# Mutating a minibinder against a Sphingomonas PqqD family chaperone

The starting design is a 65-residue minibinder with no reliably predicted position on its target, a PqqD family peptide modification chaperone from an unclassified Sphingomonas. All structures and effects described here come from computational prediction, not measurement.

Target sequence: MFVRSPSALWTELDGQFMLMNIENGSYYEMAGIGGAIWQMLETPQSEAELIEAILSRYDVERDQCTRDVRAFLDKLVATHVVTEQPDSAGTTAPPAG

Starting design: MSKRERIEEIIEAIERRLENGDTGPEEYYEDLYDGDEDGRFYFKEYKPSENLLKKLIKILKKELQ

Each mutant is made from, and compared with, the baseline: the best design so far.

## I10L+L60F

Binder I10 lies in helix 1 and L60 in helix 2, neither with assignable contacts. The mutant is predicted to bind better and becomes the baseline. A defined pose emerges, with L10 against target L9, M20 and I22, and F60 against target L9, T11 and M20. Covering this hydrophobic patch probably helps, though neither mutation is tested alone.

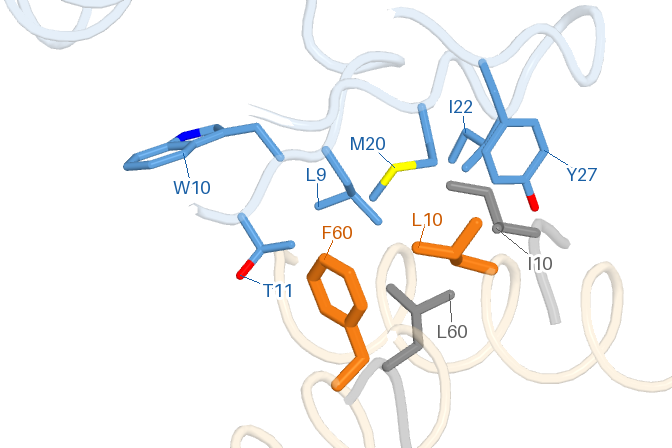
I10L+L60F, with old side chains in gray, new ones in orange, and target residues including L9, T11, M20 and I22 in blue. Throughout, dashed lines are the polar contacts of just the one model drawn; the discussion ignores those that don't recur across predictions.

## L52P+L56K

In helix 2, L52 touches target M18 and L56 touches target Y27. Predicted binding is greatly reduced, and the pose becomes uncertain. Proline may disrupt the helix, while lysine brings charge to a hydrophobic contact.

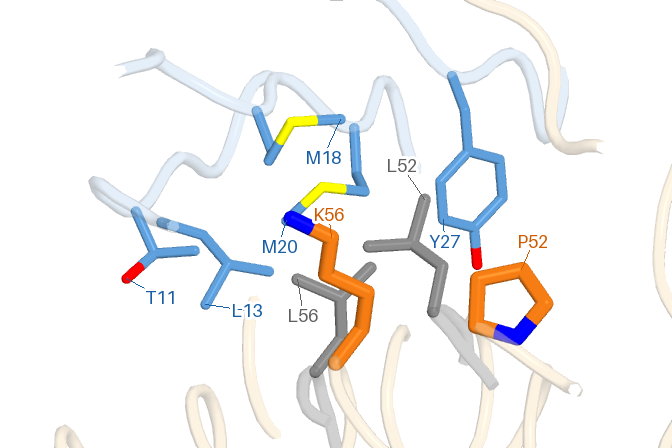
L52P+L56K overlaid on the baseline pose, near target M18 and Y27.

## F41I+E45I

The binder's loop residue F41 fills a pocket of target I33, G34, I37, D68, V69 and F72. E45, in strand 2, hydrogen-bonds to target S26 and rests against Y28. The calculation disfavors the mutant. The pose shifts, with I41 reaching only target I33 and V60, and I45 meeting target Y28 and K75. Isoleucine probably fills the pocket less well than a phenyl ring.

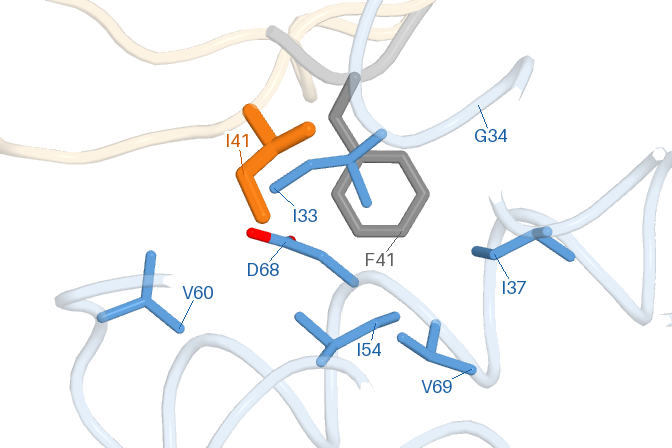
F41I among target I33, I37, V60 and V69.

## F41Y+F60L

Binder F41 occupies that pocket, while F60 covers target L9, T11 and M20. The modelled interaction gets much weaker, and no dependable pose remains. Burying tyrosine's hydroxyl among nonpolar side chains could be costly, but this pair alone cannot show which mutation is responsible.

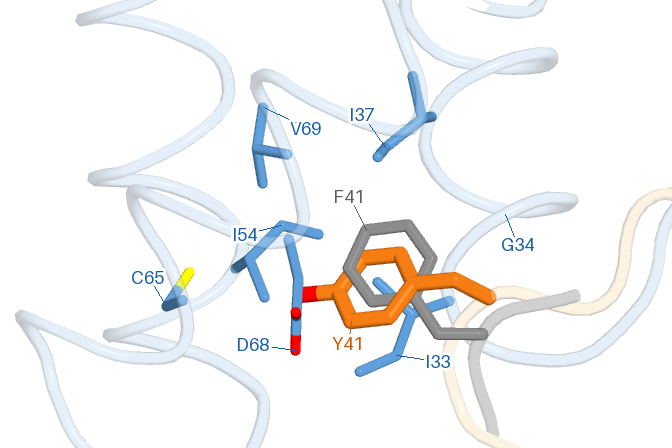
F41Y beside target I33, I37, D68 and V69.

## R6Y+I14L

In helix 1, R6 contacts target P6, L9 and I22 and hydrogen-bonds to the P6 backbone, while I14 grazes target Y27. This mutant is predicted to bind worse. Y6 adds target S7 and L14 settles against target Y27, but the hydrogen bond disappears and binder L32 and Y33 lose contacts. These losses may outweigh the added packing.

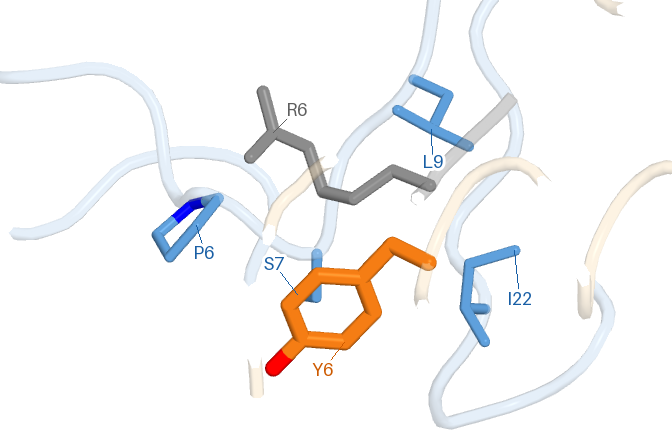
R6Y with target P6, S7, L9 and I22.

## Y33V+L52T

The binder's loop residue Y33 hydrogen-bonds to target D68 and lies against A71 and F72; binder L52 touches target M18. Predicted binding is essentially unchanged, so the baseline stays. V33 has no consistent contact, T52 keeps its partner, and binder Y42 trades other hydrogen bonds for backbone pairing with target A31. The contacts of Y33 appear dispensable.

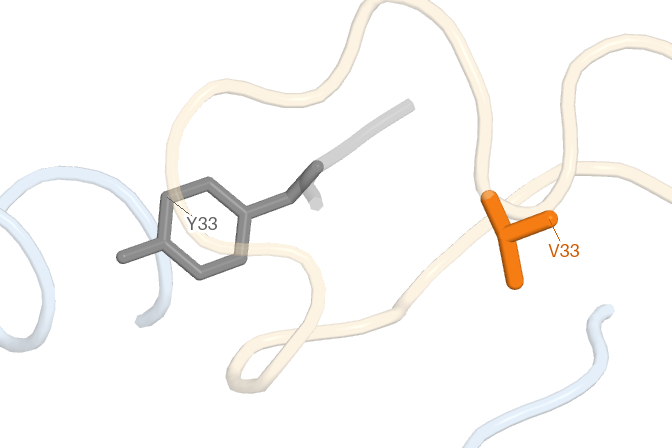
Y33V, with the earlier binder overlaid on the new pose.

## E45V+K55I

Binder E45 contacts target S26 and Y28. K55, in helix 2, touches target L13 and forms a salt bridge with D14. The modelled interaction weakens. In a shifted pose, V45 only brushes target Y27 and I55 has no stable partner, suggesting that polar interactions are given up for little packing.

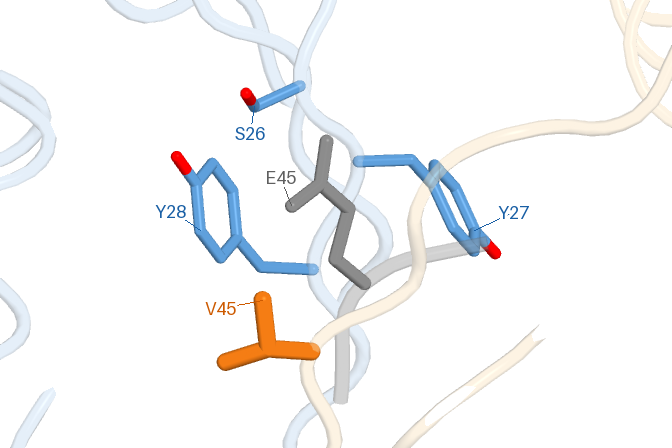
E45V near target S26, Y27 and Y28.

## E9D+F41D

E9, in helix 1, lightly touches target I22, and binder F41 sits in its pocket. The calculation strongly disfavors the pair and cannot place the binder reliably. A charge in the hydrophobic pocket is a likelier cause than shortening a peripheral glutamate.

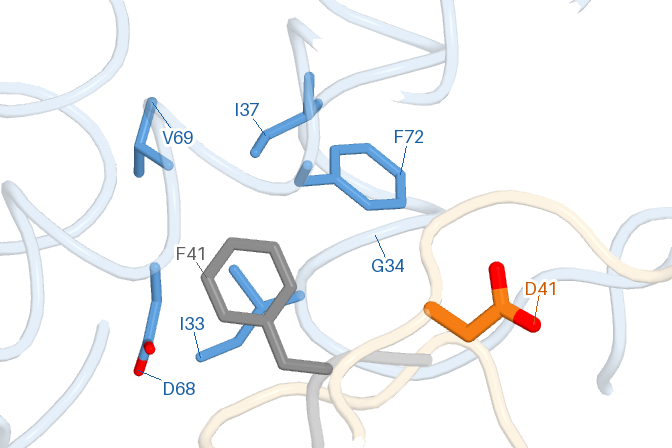
F41D overlaid on the baseline pose, among target I33, I37, V69 and F72.

## G24V+F60L

The binder's loop residue G24 has no lasting target contact; F60 lies on target L9, T11 and M20. Predicted binding improves greatly, and both mutations are carried forward. V24 also stays off the target, the restored L60 meets target M18, and binder K3 and R6 hydrogen-bond to the backbones of target E12 and W10, respectively.

The smaller leucine may let helix 1 reseat, or valine may restrict the loop. Since F60L is tolerated here, F41Y looks the likelier cause of the loss in F41Y+F60L.

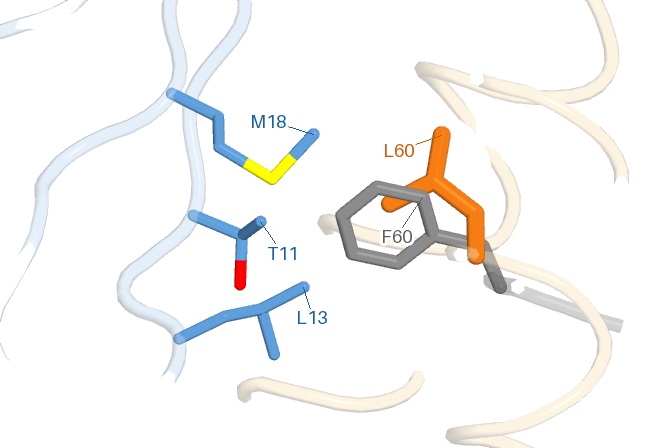
F60L near target T11, L13 and M18, with the earlier binder overlaid on the new pose.

## I14M+K44I

Binder I14 now touches target M20, and K44, in strand 2, pairs backbones with target E29. The mutant is favored by the calculation and becomes the baseline. Both contacts persist, and binder A13 and R17 also close onto target M20. Better burial of that methionine may help, as may isoleucine's preference for strands.

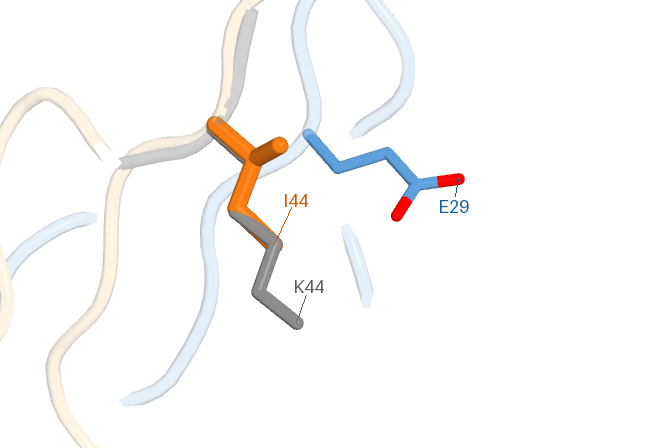
K44I beside target E29.

## L32E+F43I

The binder's loop residue L32 rests on target Y28. F43, in strand 2, nestles among target Y28, M30, F72, K75, L76 and T79. Predicted binding is reduced. E32 merely skims target K75, and I43 falls short of target L76 and T79, so lost hydrophobic packing is a plausible cause.

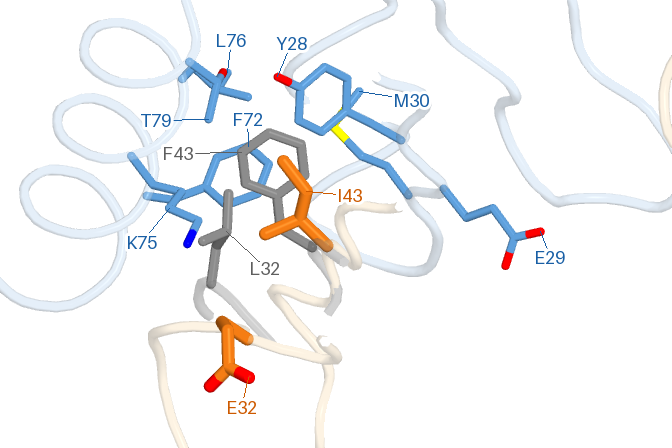
L32E+F43I with target Y28, M30, F72, K75 and L76.

## F43H+L56E

Binder F43 fills this second pocket, and L56 lies against target Y27. The mutant is predicted to bind far worse. H43 makes a backbone hydrogen bond with target E29 but loses the pocket contacts. E56 still touches target Y27, with its negative charge close to E29. Lost packing and repulsion may both contribute.

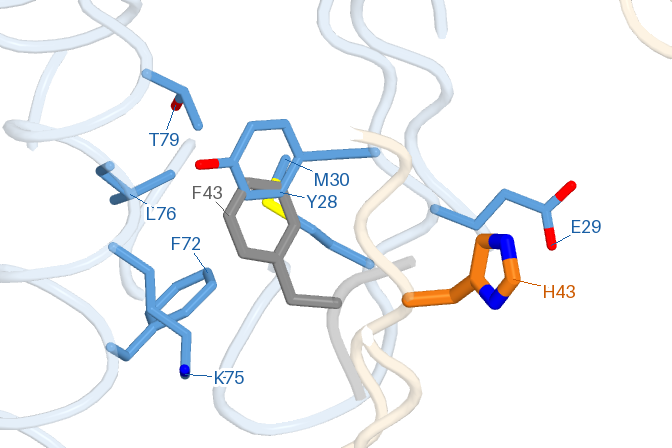
F43H near target Y28, E29, M30 and F72.

## Y33N+D34P

Binder Y33 contacts target D68, A71 and F72, while its loop neighbor D34 has no regular partner. The modelled interaction gets stronger, and this becomes the baseline. Neither new residue holds a target contact, but binder R40 gains backbone pairing with target G34. Direct contacts at the mutated sites do not explain the gain; a more suitable loop shape might.

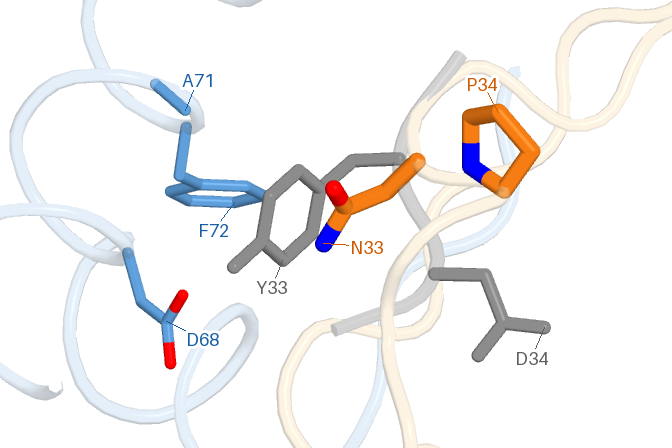
Y33N+D34P with target D68, A71 and F72.

## L32A+F43I

Binder L32 and F43 both touch target Y28, with F43 extending to target M30, F72, K75 and L76. Predicted binding drops sharply. A32 only grazes target K75, and I43 loses target K75 and L76. As with L32E+F43I, the replacements seem to leave this hydrophobic surface poorly covered.

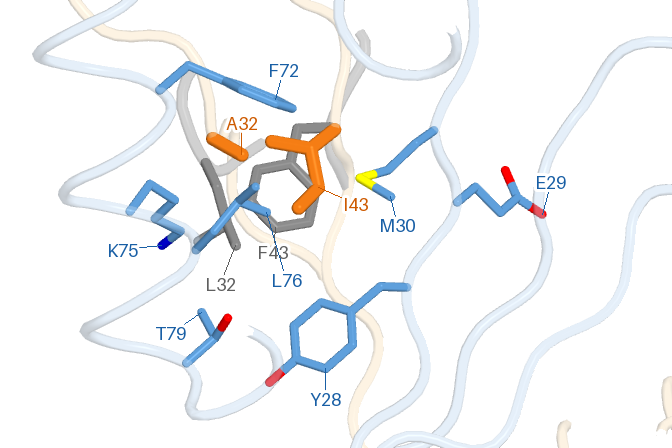
L32A+F43I among target Y28, M30, F72, K75 and L76.

## R17Y+L60Q

R17, in helix 1, lies along target M20, N24 and G25 and hydrogen-bonds to the backbones of I22 and N24. Binder L60 touches target M18. The mutant is heavily disfavored by the calculation. Y17 keeps the packing without the hydrogen bonds, and Q60 scarcely reaches target T11 and M18. Both the polar anchor and the nonpolar contact may matter.

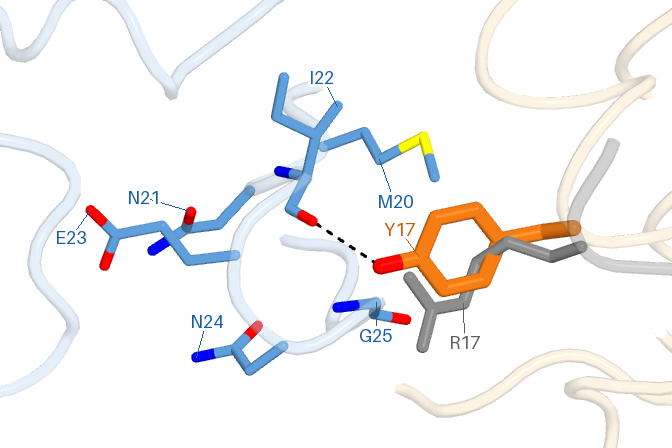
R17Y alongside target M20 through G25.

## F41N+Y46V

Binder F41 occupies the first pocket. Y46, in strand 2, pairs backbones with target Y27, hydrogen-bonds to E29 and packs against both. The modelled interaction becomes far weaker. In a different pose, N41 only brushes target A31, while V46 keeps the backbone pairing but loses target E29. An emptied pocket and the missing tyrosine probably both count.

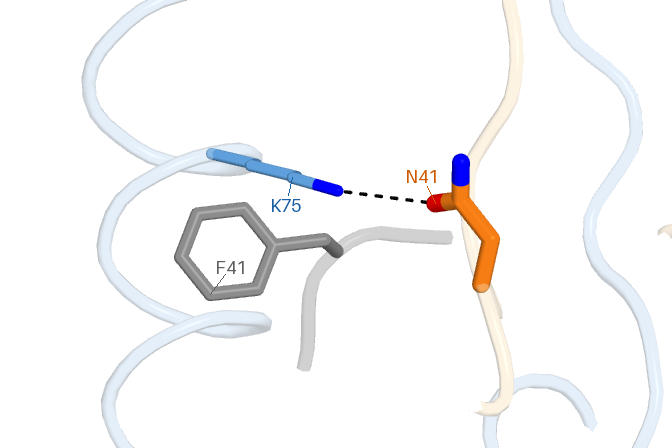
F41N with target K75, the earlier binder overlaid on the new pose.

## I10L+I14M+G24V+Y33N+D34P+K44I

The best design carries these mutations. It has a confidently modelled interface and is predicted to bind far better than the start.

Final design: MSKRERIEELIEAMERRLENGDTVPEEYYEDLNPGDEDGRFYFIEYKPSENLLKKLIKILKKELQ

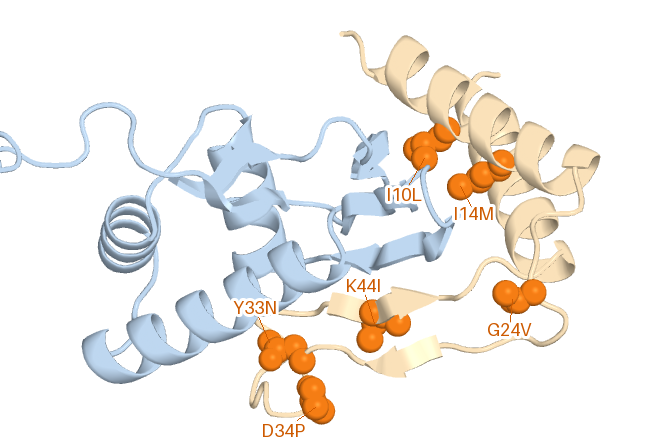
The final complex, with the target pale blue, the binder pale orange and side chains that differ from the start as orange spheres.

The predictions favor a binder whose residues 40 to 46 pair backbones with target Y27, E29, A31, I33 and G34. Phenylalanines at binder 41 and 43 fill the hydrophobic pockets around target F72. Every mutant replacing either is disfavored, though each also carries a second mutation. Nearby, the preferred design keeps nonpolar L32 and hydrogen-bonding E45 on target Y28, and Y46 on target Y27 and E29.

On the helices, the predictions favor nonpolar side chains: L10 on target L9 to T11, M14 on target M20, L56 on target Y27 and L60 on target M18. Binder R17 adds hydrogen bonds to the target's backbone, while binder positions 24, 33 and 34 need no direct contact. Changes to avoid, by the same predictions, are smaller or polar residues in the two pockets, proline within helix 2, charge at binder 56, and trading the polar contacts of R17 or E45 for packing alone.